Q: The surface this antibody Fv covers on its target, an antibiotic biosynthesis monooxygenase from Flavobacteriia, spans strands, helices and loops.

Target: MITRIVKLYFHPDKVQDFLDCFEDVKHKVNQFEGCRGMKLMRSETEVGLFFTYSQWDSESALENYRNSDTFKGLWSKIKPFFKEKSGAWTVADYYNGFNS

Starting Fv: VH: EVKLEESGGGLVQPGGSMKLSCATSGFKFSKYDMDWVRQSPEKGLEWVAEIYSPERFYATYYAESVKGRFTISRDDSKRRVYLQMNTLRAEDTGIYYCTGSRQDIGGLKYWGQGTLVTVSA VL: DVVMTQTPLSLPVSLGNQASISCRSSQSLLAIDGNNQLHWYLQKPGQSPKLLIYKGSIRFSGVPDRFSGSGSGTDFTLKISRVEAEDLGVYFCSQSLQYPLTFGSGTKLEIK

How do the two meet?

A: All structures and outcomes here are computed predictions, and none comes from an assay. Numbering is sequential along each chain, and binder residues are marked heavy or light. Heavy CDR-H2 lies against target R4, R66, F71 and W75, while light CDR-L1 and CDR-L3 meet the target loop carrying E84 and K85. Each candidate is built on, and compared with, the best design so far, called the template.

Q: What comes of heavy F57->L with light L97->Y and Y99->P?

A: Predicted binding is reduced. In the template, heavy F57 nestles among target R4, V6, R66, F71 and W75, and the two light residues hold the E84 and K85 loop. The candidate cannot be placed reliably, so no single replacement can be blamed.

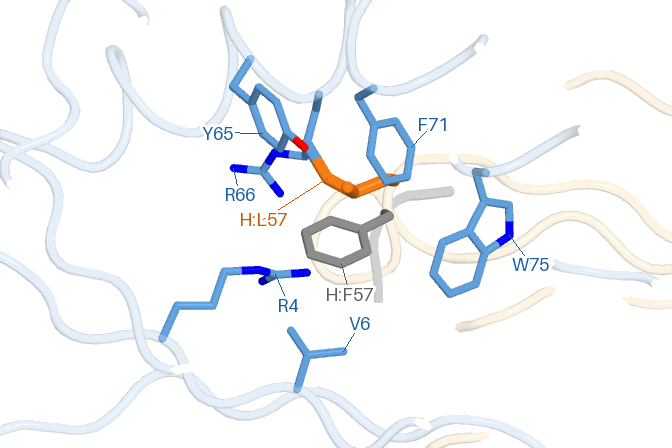
Heavy F57->L is shown near target R4, R66, F71 and W75, with the old side chain gray, the new one orange and target residues blue. Only one of the repeated predictions is pictured each time, with dashes for its possible hydrogen bonds; the description keeps to bonds found in a majority of the models.

Q: And heavy A59->P with light L30->I and I32->Y?

A: This is a poorer predicted binder. Beforehand, heavy A59 rests on target W75, light L30 grazes E84, and light I32 lies against Y9, E46 and E84. The new arrangement is too uncertain to show what is lost.

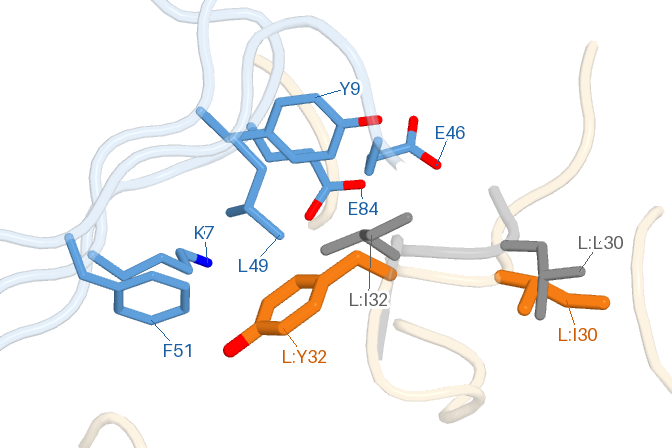
Light I32->Y and L30->I appear with target Y9, E46 and E84.

Q: What about heavy Y58->H alone?

A: It is predicted to be neutral. The tyrosine only skims target E63 and R66. Histidine lies against R66 and hydrogen bonds to it, but that brings no evident gain, and the starting design remains the template.

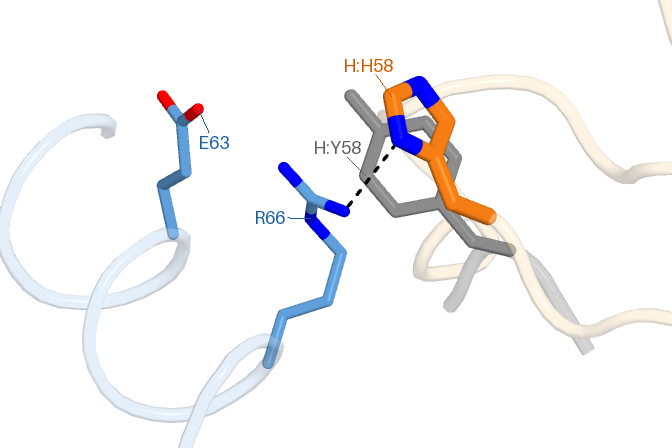
Heavy Y58->H is drawn beside target E63 and R66.

Q: How does light Y99->H fare?

A: Predicted binding is greatly improved, and this becomes the template. Both rings sit against target K85 from CDR-L3, so the contacts do not explain the gain. The smaller ring may simply fit better beside the lysine.

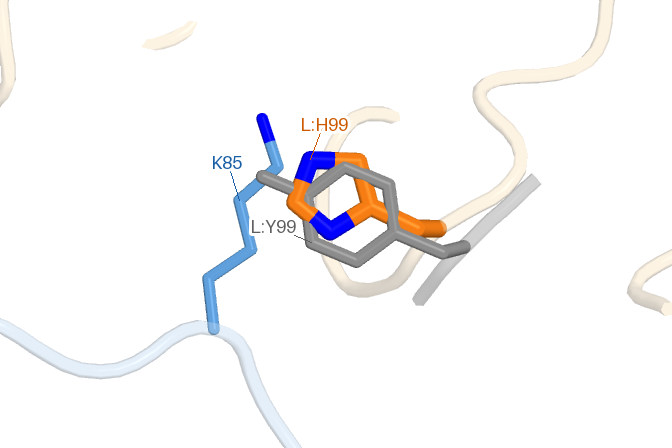
Light Y99->H is shown with target K85.

Q: What follows from heavy P54->K with light L101->D?

A: The pair is predicted to be beneficial, and both are carried forward. Light L101 hardly reaches target K85, whereas aspartate forms a salt bridge with it. That lysine also gains a hydrogen bond from the light S96 backbone and loses its bridge to heavy E50. Heavy P54 brushes target R66, and its successor brushes E59 too. The new charge pairing is a plausible cause, though neither replacement is isolated.

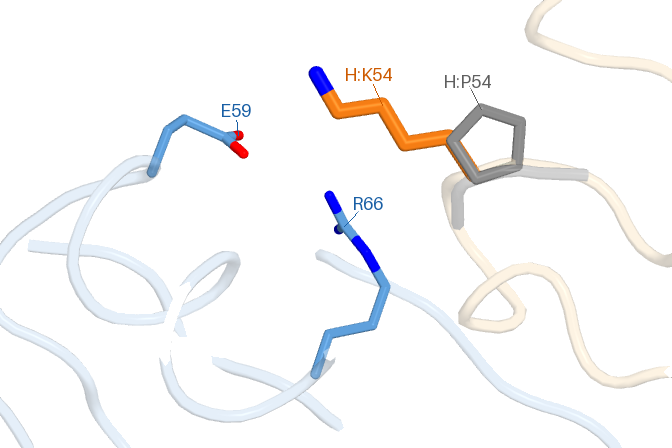
Heavy P54->K appears near target E59 and R66.

Q: And light Q98->P?

A: Predicted binding is sharply reduced. The glutamine hydrogen bonds to the backbone of target K83, while proline makes only glancing contact with K83 and K85. Losing that bond probably matters, and proline may also distort CDR-L3.

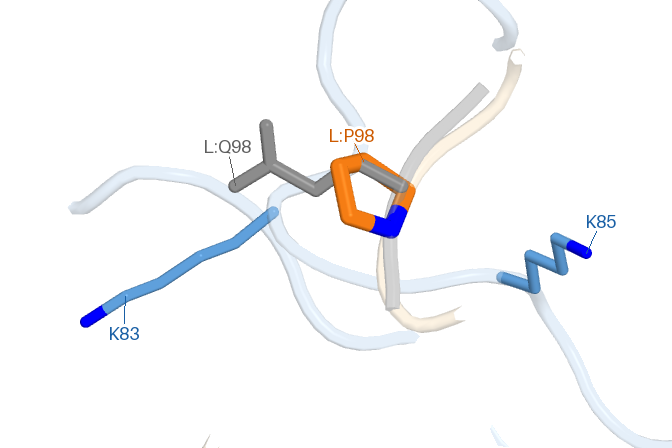
Light Q98->P is drawn with target K83 and K85.

Q: What does light S96->I do?

A: It gives a far poorer predicted binder. The backbone hydrogen bond to target K85 survives, but K85 pairs with heavy E50 again, and heavy Y58 loses contact with target R66. A bulky, branched side chain may disturb the arrangement around the lysine.

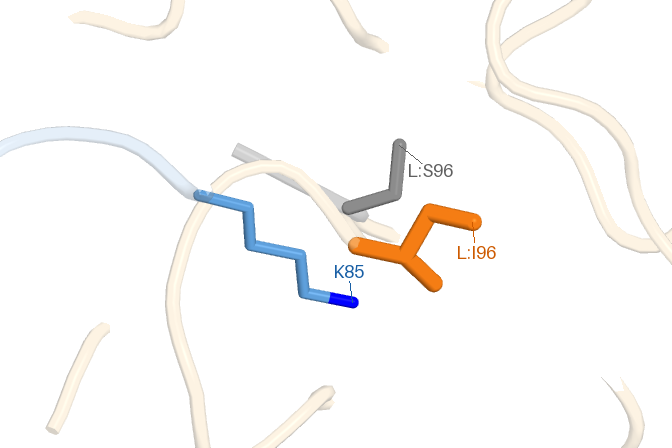
Light S96->I is shown beside target K85.

Q: How about heavy F57->D with light A31->S and I32->Y?

A: Predicted binding is improved, and all three enter the template. Heavy F57 lay against target R4 and R66, and aspartate now forms salt bridges with both, suiting their positive charge. Light S31 adds a hydrogen bond to target E84, which alanine scarcely reached. Light Y32 keeps the backbone bond to E84 and spreads over K7, Y9 and L49. Heavy Y61 loses a hydrogen bond to target W75. The same light tyrosine was part of an earlier, poorer candidate, so the credit belongs to the group.

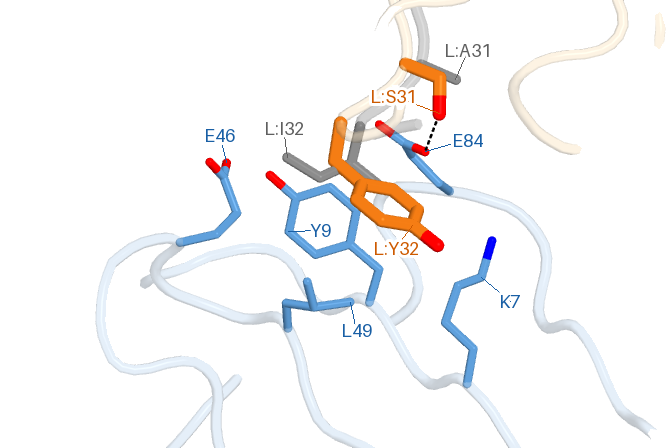
Light I32->Y and A31->S appear with target K7, Y9, L49 and E84.

Q: What happens with heavy D57->F and light H99->F?

A: Together they are predicted to be deleterious. Heavy F57 still touches target R4 and R66 but cannot form the salt bridges, and the bridge from heavy K54 to target E59 also goes, although heavy R56 gains contacts. Light F99 lies on target K85 as histidine did. Either replacement could be responsible.

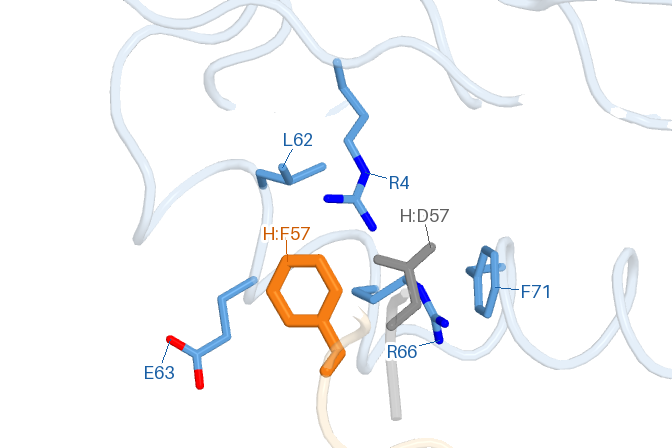
Heavy D57->F is drawn among target R4, L62, E63, R66 and F71.

Q: And heavy A59->V?

A: This is a better predicted binder and the new template. Alanine scarcely reaches target W75, while valine settles against both W75 and K79. Its two extra methyl groups probably fill space along this helical surface.

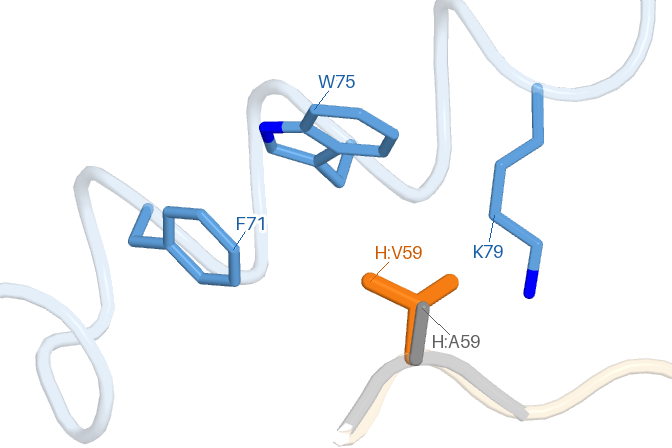
Heavy A59->V is shown with target F71, W75 and K79.

Q: What of light S31->R, S96->G and D101->H?

A: Predicted binding is greatly reduced. Light R31 gives up the hydrogen bond to target E84 and brings positive charge near K7. Light G96 loses the backbone bond to target K85, and light H101 offers a hydrogen bond in place of the salt bridge. Target K85 pairs with heavy E50 again, close to the positive heavy R56. Poorer charge matching is a likely contributor.

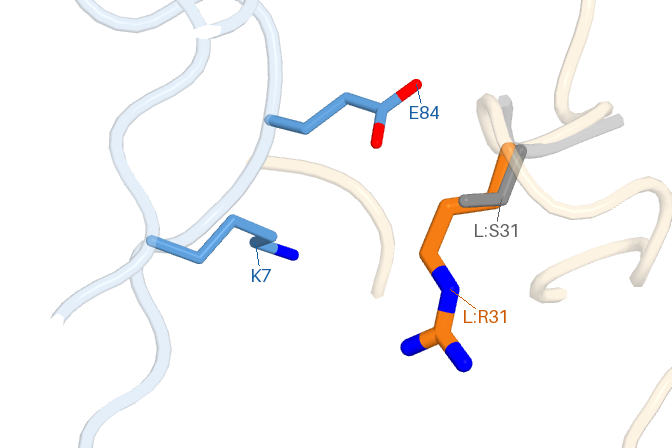
Light S31->R appears near target K7 and E84.

Q: What does light S31->A do by itself?

A: Predicted binding is essentially unchanged, and the template keeps serine. Alanine loses the hydrogen bond to target E84, which suggests that bond contributes little.

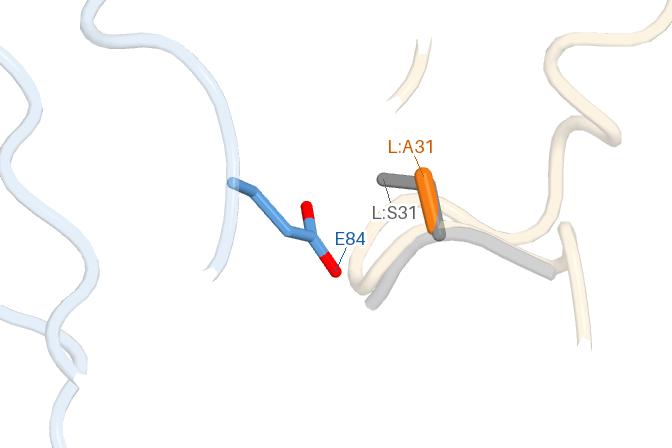
Light S31->A is drawn beside target E84.

Q: And heavy Y58->Q?

A: The replacement is predicted to be neutral. Tyrosine grazes target R66, and glutamine makes no lasting contact. Heavy K54 and light Y32 lose some packing, against target E59 and E46 respectively, at no apparent cost.

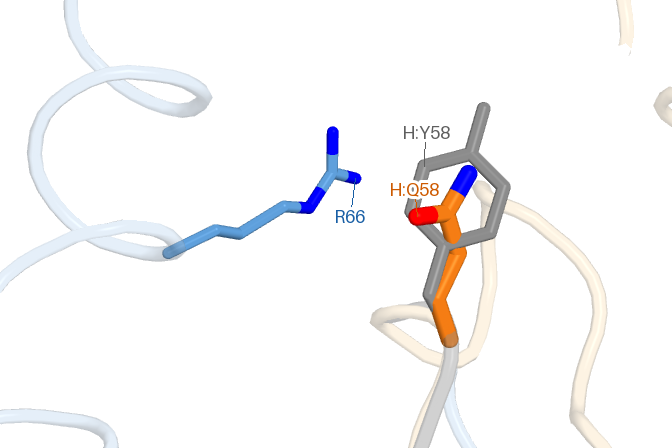
Heavy Y58->Q is shown with target R66.

Q: How does heavy Q103->L fare in CDR-H3?

A: It leaves predicted binding about the same. Leucine gives up glutamine's hydrogen bond to the backbone of target A88 but stays against W89, so packing may be enough here. The template retains glutamine.

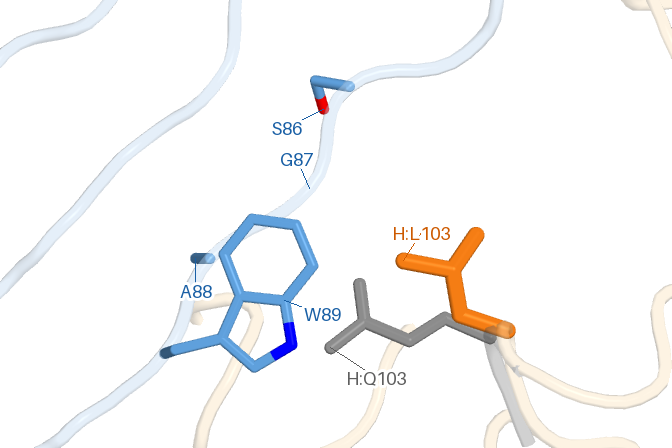
Heavy Q103->L appears with target S86, G87, A88 and W89.

Q: What about heavy Y52->H, E55->I and Y58->R?

A: The candidate is a poorer predicted binder. Heavy H52 loses faint contacts with target K85 and S86. Heavy I55 keeps the backbone bond to target R4, but loses glutamate's contact with W89 and its hydrogen bond to the T90 backbone. Heavy R58 gains a salt bridge with target E63. The losses may outweigh that gain, though the effects cannot be separated.

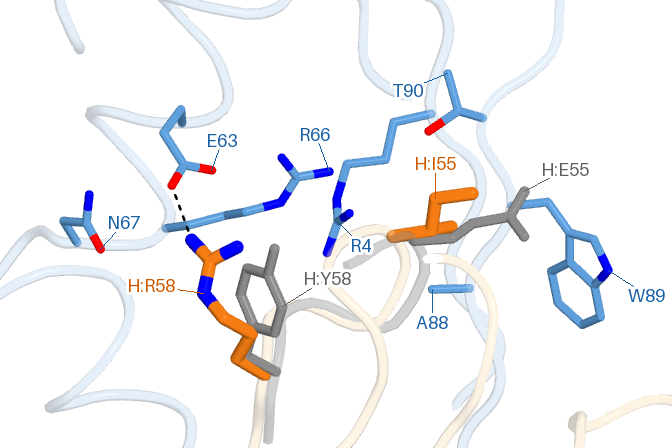
Heavy E55->I and Y58->R are drawn with target R4, E63, W89 and T90.

Q: And heavy G106->A with light S31->A and Y32->V?

A: These are predicted to be neutral, so the template stands. Heavy position 106 has no stable target contact either way, and light A31 again drops the bond to target E84. Light V32 loses target K7 and L49 but retains Y9, E46 and the backbone bond to E84, so an aromatic ring seems unnecessary there.

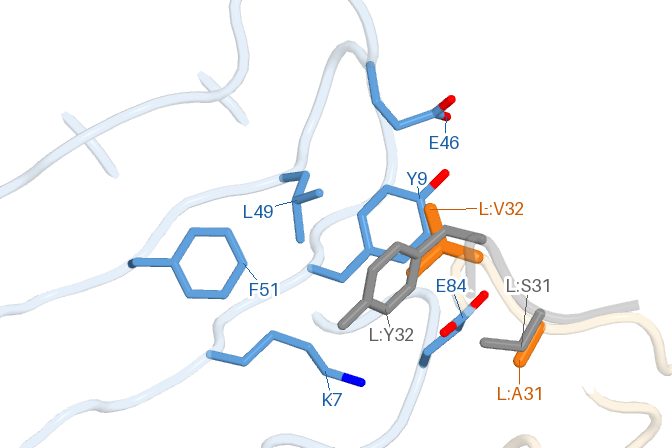
Light Y32->V and S31->A appear with target K7, Y9, E46, L49 and E84.

Q: Which design comes out best overall?

A: The one carrying heavy P54->K, F57->D and A59->V with light A31->S, I32->Y, Y99->H and L101->D. It is a far better predicted binder than the start, and its interface is modelled with confidence.

Final Fv: VH: EVKLEESGGGLVQPGGSMKLSCATSGFKFSKYDMDWVRQSPEKGLEWVAEIYSKERDYVTYYAESVKGRFTISRDDSKRRVYLQMNTLRAEDTGIYYCTGSRQDIGGLKYWGQGTLVTVSA VL: DVVMTQTPLSLPVSLGNQASISCRSSQSLLSYDGNNQLHWYLQKPGQSPKLLIYKGSIRFSGVPDRFSGSGSGTDFTLKISRVEAEDLGVYFCSQSLQHPDTFGSGTKLEIK

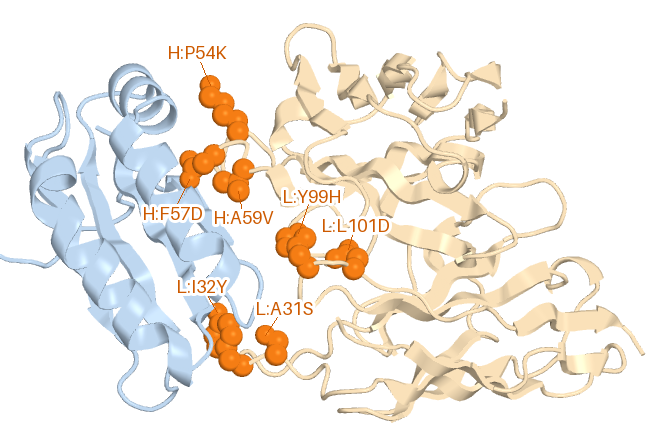
The whole final complex shows the target in pale blue, the binder in pale orange and side chains that differ from the start as orange spheres.

Q: What does this target want from a binder?

A: Around target K83 to K85, the predictions favor a closely fitted CDR-L3: histidine at light 99, glutamine at light 98, a small serine at light 96 and probably aspartate at light 101. In CDR-H2 they favor valine at heavy 59 against target W75 and K79. On evidence from grouped replacements only, they also favor aspartate at heavy 57 for target R4 and R66, lysine at heavy 54 near E59, and glutamate at heavy 55 by W89 and T90.

Heavy 58 and 103 and light 31 and 32 tolerate some variation, and an extra hydrogen bond there need not help. The predictions disfavor proline at light 98, branched bulk at light 96 and, less certainly, added positive charge near target K7 or removal of the acidic partners of R4, R66 and K85.